How does a small protein grip a surface that mixes oily side chains with exposed backbone? Nonpolar groups favor burial, while polar groups that give up water need new hydrogen-bond partners. This site on an archaeal sulfopyruvate decarboxylase poses both problems to a 66-residue minibinder. None of these binders has been made or tested; all structures and outcomes are computed.

Target sequence: MNTDTPADQYECTARLLSITPDAAIVSNLGVASYVLAGVEDRARNFYQWGSMGSTTPIGLGLALALDDPVTVLDGDGSMVMSLGALATVADQNPPNLTVVVWDNGQYGTTGGQPSASRTVDFAAVARDVGLAATHVSTTDDFEAAYADAVASDEATVVVCDVEPVDPDERPPFDFAHIKWRFRDAVAPSE

Starting binder: SNLPNDPQFEDPFFAMAAQQVVEWISEQTGESEEKVEEKAREIYQKYKDTGDDAGFFADLFKEFLN

Computed backbone of the complex, before any changes:
Amino acid sequence: MNTDTPADQYECTARLLSITPDAAIVSNLGVASYVLAGVEDRARNFYQWGSMGSTTPIGLGLALALDDPVTVLDGDGSMVMSLGALATVADQNPPNLTVVVWDNGQYGTTGGQPSASRTVDFAAVARDVGLAATHVSTTDDFEAAYADAVASDEATVVVCDVEPVDPDERPPFDFAHIKWRFRDAVAPSE
Amino acid sequence: SNLPNDPQFEDPFFAMAAQQVVEWISEQTGESEEKVEEKAREIYQKYKDTGDDAGFFADLFKEFLN
């Protein structure tokens, strides 16, 4: 049987960086930040840590303060923790904000038992609070949806089904590299 | 002292997120962390009982970014 695989999160991330090379990106700690840093670590990458559920609120705040594109790369677990943030995004509706939700909870090893994050259709919730939203499952569809979202005059949510990162094949995530950049930018070299 | 060590910030995870934003603003603008922290404390008084995290971050970013 031929089944489509979910989108490749590394390739989707490379495509969004190519579409908006000047974007400030706020990424959820974990896989989203790991993938973003692995594709291209930049001064304008904000790798959020410490508080699950703060990623989208920080991104919204940044989008309200900048004219430049702002892209949030959130995880499905983090978005479940901050569903109320979508109502605030809808209310403020900054045209430069795109919220990407990487949804990989569909690939449970126990025969598809849903996690709490799997009972939520994020695009449907976003639409119910008044946001433009789309749900895609391939890299090419993600690229098209992201380009459309960035070009629109309103905040947009793009939910993308992605293949889970295999723990045995995961490259080491190098937080020392990320922290070294911040240290050089904000502290004396002594 | 920084925001996680400030007793006004009752939620330590929020205080850590706020401190990360302070550090990012300082890096982007060249402003000292102390100045950004001082402003964050002022803004936090407006938001601390509201649950409006996005409003807090928006006001803080707007204070320092153009």

Each candidate makes one or more swaps in the running best, initially the starting binder.

Q: How does the candidate with Trp24Asp, Glu27Met and Phe61Ile bind compared with the running best?

A: It is predicted to bind far more weakly and is dropped. In the starting binder, Trp24 on helix 1 rests against target Phe46, Leu62 and Phe182, and nearby Glu27 against target Phe182 and Val186. Phe61, on binder helix 3, covers target Ile58, Gly61 and Leu62. The candidate has no reliable placement, perhaps from losing aromatic bulk, though no single swap can be blamed.

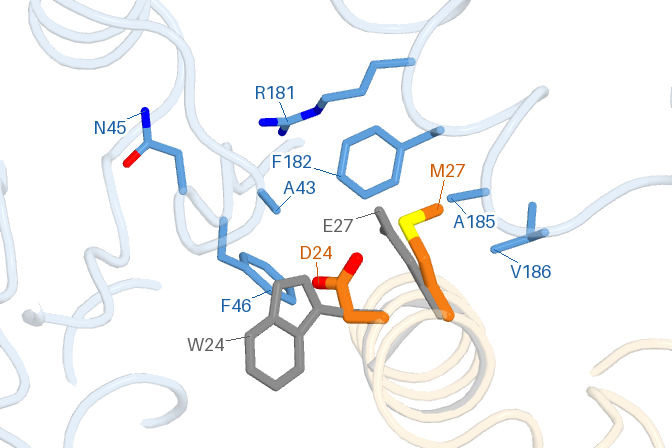
Trp24Asp and Glu27Met on the earlier pose, with old side chains gray, new ones orange, and target residues including Phe46, Phe182 and Val186 blue. These views use one predicted model apiece and draw its polar contacts as dashes; the discussion ignores those that don't recur across predictions.

Q: Is the Trp24Phe candidate a stronger binder than the running best, or a weaker one?

A: A weaker one, by prediction, so Trp24 stays. The smaller ring keeps target Leu62 and Phe182 and reaches Val186, but leaves Phe46. A new salt bridge between binder Glu23 and target Arg183 apparently does not compensate.

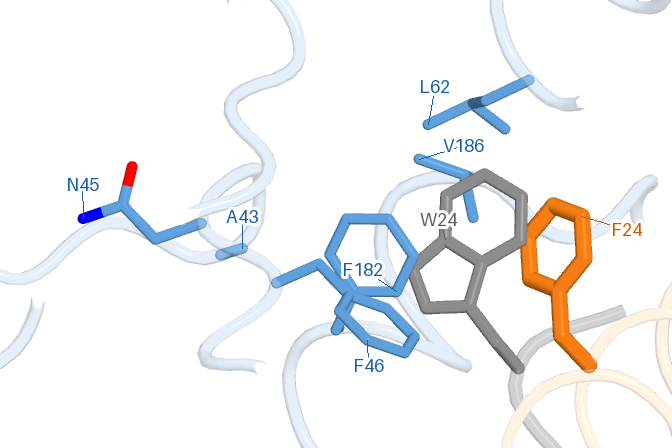
Trp24Phe beside target Phe46, Leu62, Phe182 and Val186.

Q: What does Val21Arg do to binding?

A: It greatly impairs predicted binding and is discarded. Val21, on binder helix 1, nestles against target Phe46 and Ile58. With arginine, no dependable complex emerges, probably because a long, charged side chain fits poorly between these nonpolar neighbors.

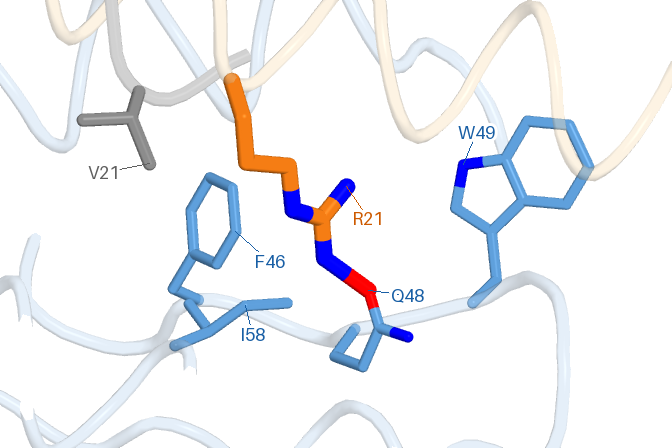
Val21Arg near target Phe46, Gln48, Trp49 and Ile58.

Q: Are Ala17Thr, Trp24Lys and Phe61Glu tolerated together without loss of affinity?

A: No, computed affinity falls steeply, and the running best stands. Ala17, on binder helix 1, only grazes the target around Ser51 and Ile58. The other swaps put charges where rings cover target Phe46, Ile58 and Leu62. That may be why the binding geometry becomes uncertain, but the effects cannot be separated.

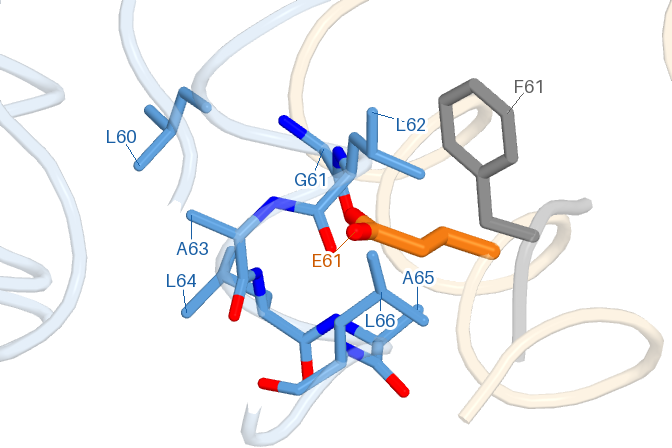
Phe61Glu on the earlier pose, near target Gly61, Leu62 and Ala65.

Q: How does binding with Phe57Asn compare with that of the running best?

A: It is expected to be much weaker, so the swap is rejected. Phe57, on binder helix 3, lies against target Pro57 and Ile58. Small, polar asparagine presumably cannot cover these hydrocarbon side chains, and the candidate finds no convincing position.

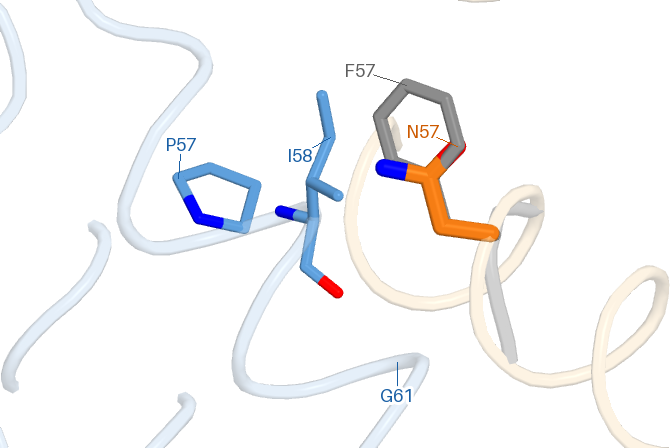
Phe57Asn on the earlier pose, facing target Pro57, Ile58 and Gly61.

Q: Which better describes the Trp24Ile candidate, a stronger binder or a weaker one?

A: A weaker one in the prediction, and it is set aside. Isoleucine keeps target Phe46 but loses Leu62 and Phe182, and the binder shifts. Together with the phenylalanine result, this suggests that the position needs tryptophan's breadth as well as its oiliness.

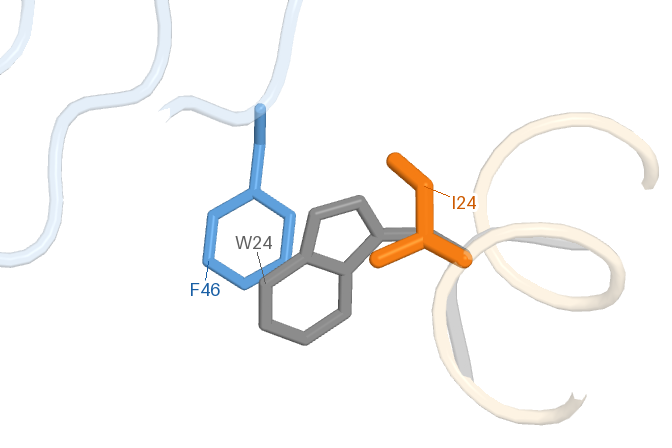
Trp24Ile beside target Phe46, with the old binder laid onto the new pose.

Q: What effect does Gln20Val have on binding?

A: It severely impairs modelled binding, so Gln20 remains. From binder helix 1, this glutamine touches target Phe46, Gln48 and Trp49, and hydrogen-bonds to Trp49 and to the backbone of Tyr47 and Trp49. Valine's side chain cannot form such bonds, a likely reason that no clear bound arrangement appears.

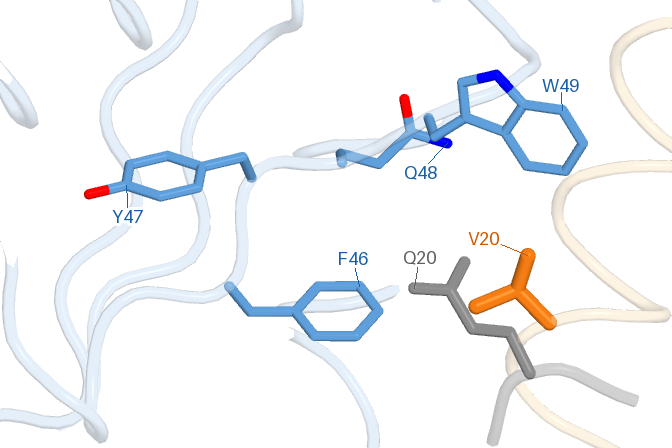
Gln20Val alongside target Phe46, Tyr47, Gln48 and Trp49.

Q: Can the binder take Phe57Tyr, Phe61Arg and Leu65Val without losing affinity?

A: No, predicted affinity drops sharply, and the candidate is dropped. The original residues, on helix 3 and the following loop, cover a nonpolar stretch of target from Pro57 to Leu66. Burying arginine there could be costly, but without a trustworthy complex, each swap's share is unknown.

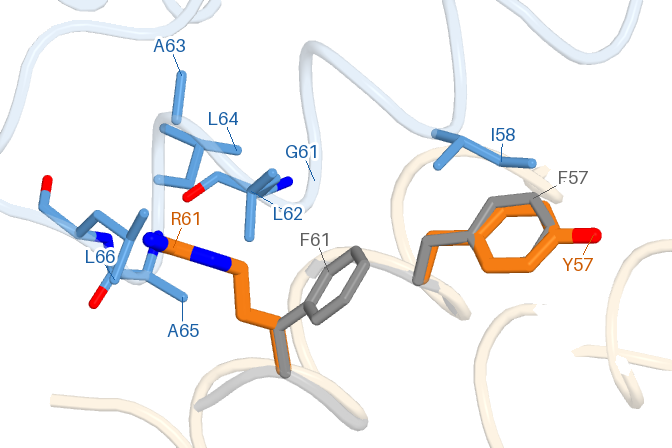
Phe61Arg and Phe57Tyr on the earlier pose, near target Ile58, Gly61 and Leu62.

Q: How does the Leu65Glu candidate bind relative to the running best?

A: Far more weakly, as computed, so Leu65 is retained. This residue in the binder's last loop leans on target Leu66. Glutamate leaves the placement unresolved, suggesting that a nonpolar contact matters even near the chain's end.

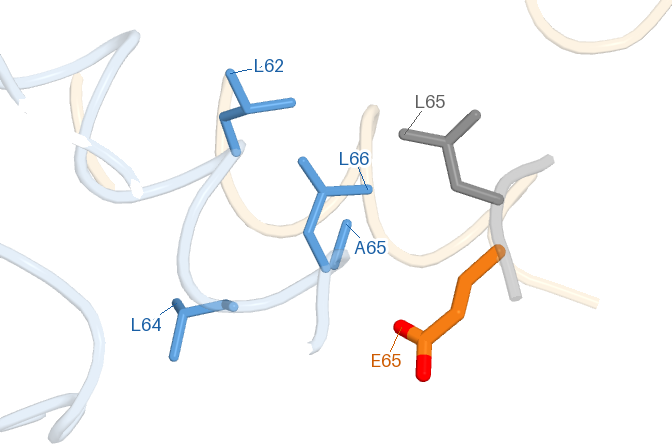
Leu65Glu near target Leu62, Leu64, Ala65 and Leu66.

Q: Does Phe57Met make a stronger binder or a weaker one?

A: A weaker one is predicted, and the swap is not kept. Methionine still meets target Pro57 and Ile58, but binder Gln20, Val21 and Phe61 lose their packing against target Trp49, Phe46 and Ile58, respectively. New hydrogen bonds elsewhere, to target Thr88 and Gln92, seem not to offset this. A rigid ring may seat the binder better than a flexible chain.

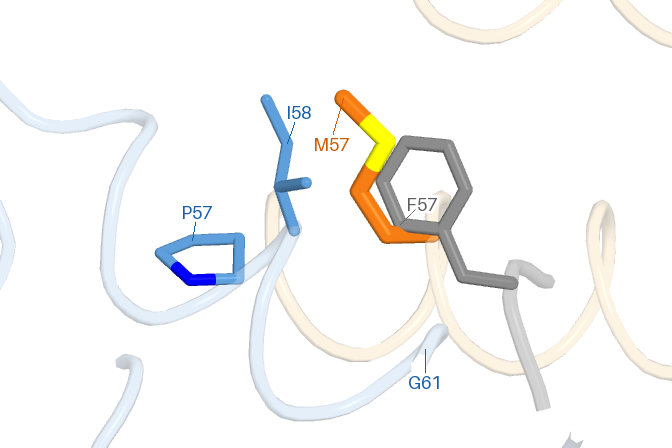
Phe57Met facing target Pro57, Ile58 and Gly61.

Q: What do Glu27Gln, Phe61Ser and Asn66Tyr together do to binding?

A: They greatly impair expected binding and are discarded. Binder Glu27 borders target Phe182 and Val186, while the binder's terminal Asn66 has no lasting partner. The candidate cannot be placed reliably. Serine may be too small and polar to cover target Ile58, Gly61 and Leu62, although that swap is not isolated.

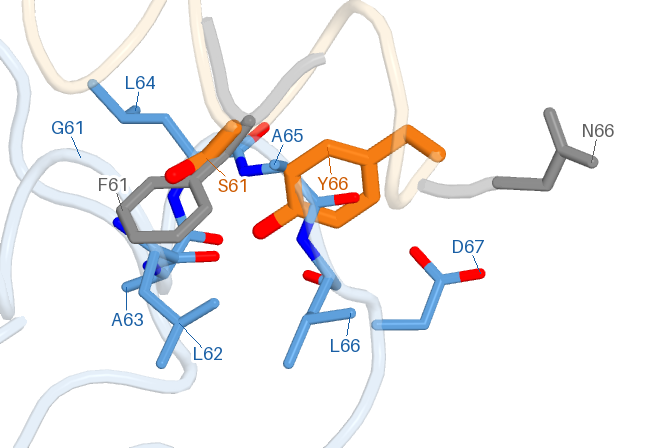
Phe61Ser and Asn66Tyr on the earlier pose, near target Gly61, Leu62 and Leu66.

Q: Is Met16Glu tolerated without loss of affinity?

A: Yes, predicted affinity even improves greatly, and this becomes the running best. Methionine, on binder helix 1, touches target Trp49 and Gly50, whereas glutamate touches only Trp49. Binder Gln20 also loses its hydrogen bond to the target's Tyr47 backbone. These contacts do not explain the gain.

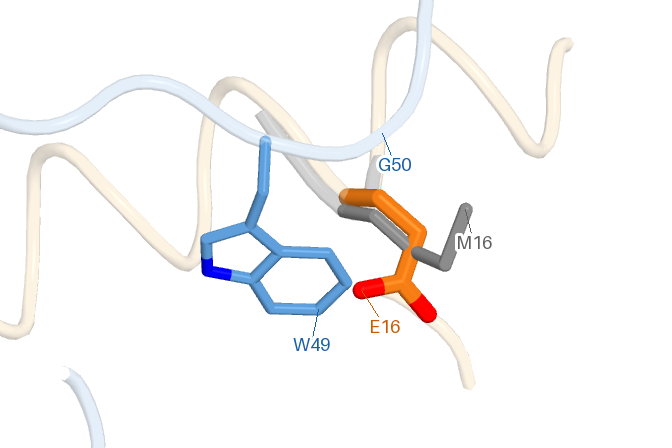
Met16Glu beside target Trp49 and Gly50.

Q: How does the candidate with Ala17Leu, Val21Met and Glu27Arg compare with the running best?

A: It is modelled to bind far more weakly and goes no further. Binder Ala17 and Val21 both sit close to target Ile58, so larger side chains may crowd the interface. Glu27Arg also reverses a charge beside target Phe182 and Val186. No dependable structure is available to distinguish these possibilities.

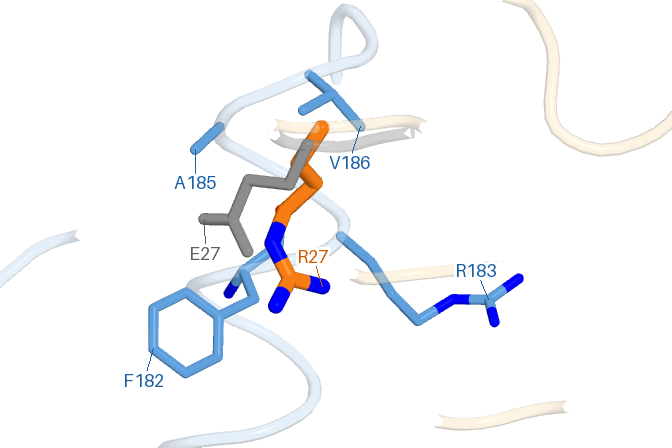
Glu27Arg on the earlier pose, near target Phe182, Arg183 and Val186.

Q: Is the Phe57Tyr candidate stronger or weaker than the running best?

A: Stronger, by prediction, and Tyr57 is carried forward with Glu16. Tyrosine meets target Pro57 and Ile58 just as phenylalanine does, preserving the ring that asparagine and methionine lack. The contacts do not reveal why its hydroxyl helps.

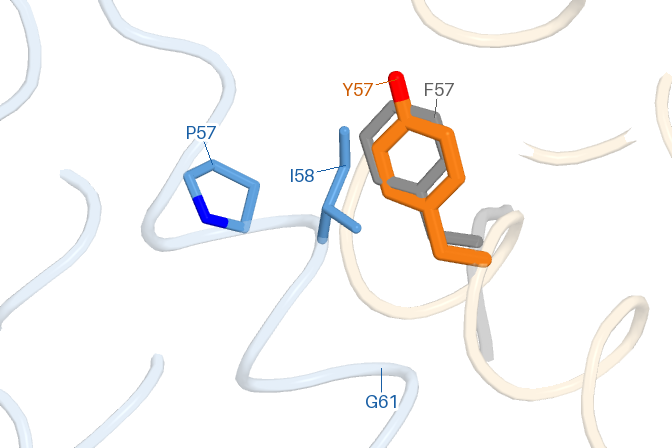
Phe57Tyr facing target Pro57, Ile58 and Gly61.

Q: What do Glu10Ile, Phe13Asn and Asp52Phe do to binding?

A: They enhance computed binding, and all join the running best. On binder helix 1, Asn13 keeps phenylalanine's contact with target Ser51 and adds a hydrogen bond to the target's Met52 backbone. The backbones of binder Asn13 and Ala17 also bond to target Ser51. In the binder's loops, Phe52 settles against target Thr88 and Gln92, where aspartate has no stable contact, while position 10 stays unengaged. Binder Lys62 loses target Leu64. Both the bonds and the new packing may contribute, but the credit belongs to the set.

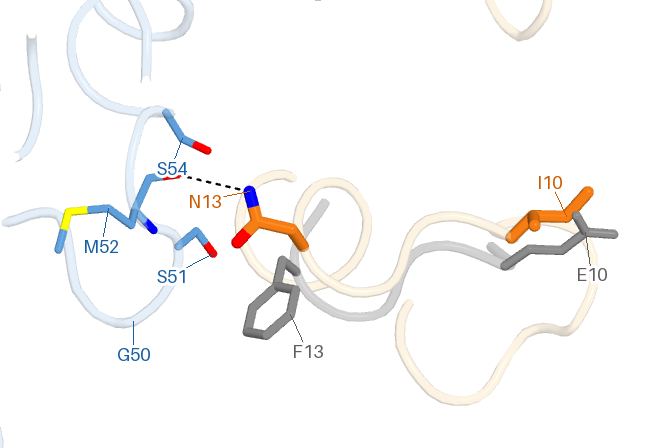
Phe13Asn and Glu10Ile with target Gly50, Ser51, Met52 and Ser54.

Q: Are Gln20Ser, Trp24Phe and Phe52Asp tolerated without loss of affinity?

A: No, much of the predicted affinity is lost, and the running best stands. Binder Ser20 keeps the bond to the target's Trp49 backbone but loses the one to target Gln48. Binder Phe24 retains target Phe46, giving up Arg44, Leu62 and a hydrogen bond to the Asn45 backbone. Binder Asp52 lets go of target Thr88 and Gln92. Elsewhere, binder Asn13 and Ala17 lose bonds to target Met52 and Ser51, and binder Glu27 moves its salt bridge from target Arg181 to Arg183. The cost may be spread across several swaps.

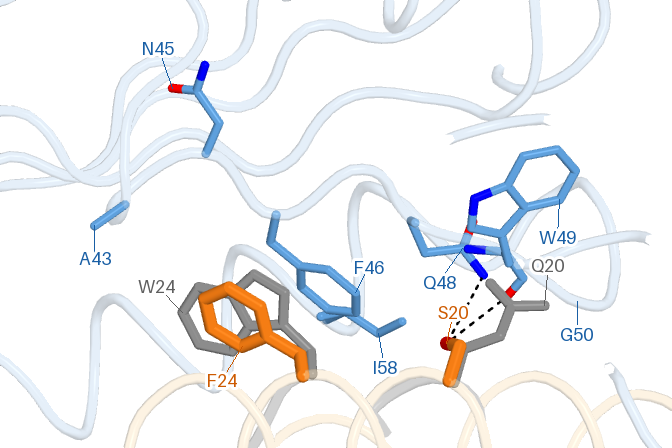
Gln20Ser and Trp24Phe near target Asn45, Phe46, Gln48 and Trp49.

The best design overall carries Glu10Ile, Phe13Asn, Met16Glu, Asp52Phe and Phe57Tyr. It is predicted to bind far better than the start, with a confidently modelled interface.

Final binder: SNLPNDPQFIDPNFAEAAQQVVEWISEQTGESEEKVEEKAREIYQKYKDTGFDAGFYADLFKEFLN

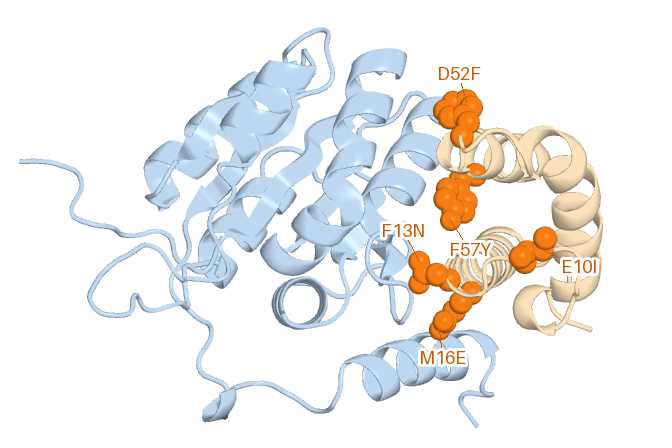
The final complex, with the target pale blue, the binder pale orange, and side chains that differ from the start as orange spheres.

For this target, the predictions favor a nonpolar core bordered by hydrogen bonds. In the core, they favor binder Trp24 across target Phe46 and Leu62, compact binder Val21 against target Phe46 and Ile58, and a ring at binder position 57, preferably tyrosine, on target Pro57 and Ile58. Binder Phe61 and Leu65 extend this cover, though Phe61 is only ever changed alongside other residues.

At the border, they favor binder Gln20 bonding to target Gln48 and Trp49, and glutamate over methionine at binder position 16, for reasons still unclear. The binder's polar Asn13 and aromatic Phe52 are favored as a group with Ile10. The predictions argue against putting charge on the nonpolar contacts, shrinking the binder's Trp24, removing its ring at position 57, or stripping its position 20 of hydrogen bonds.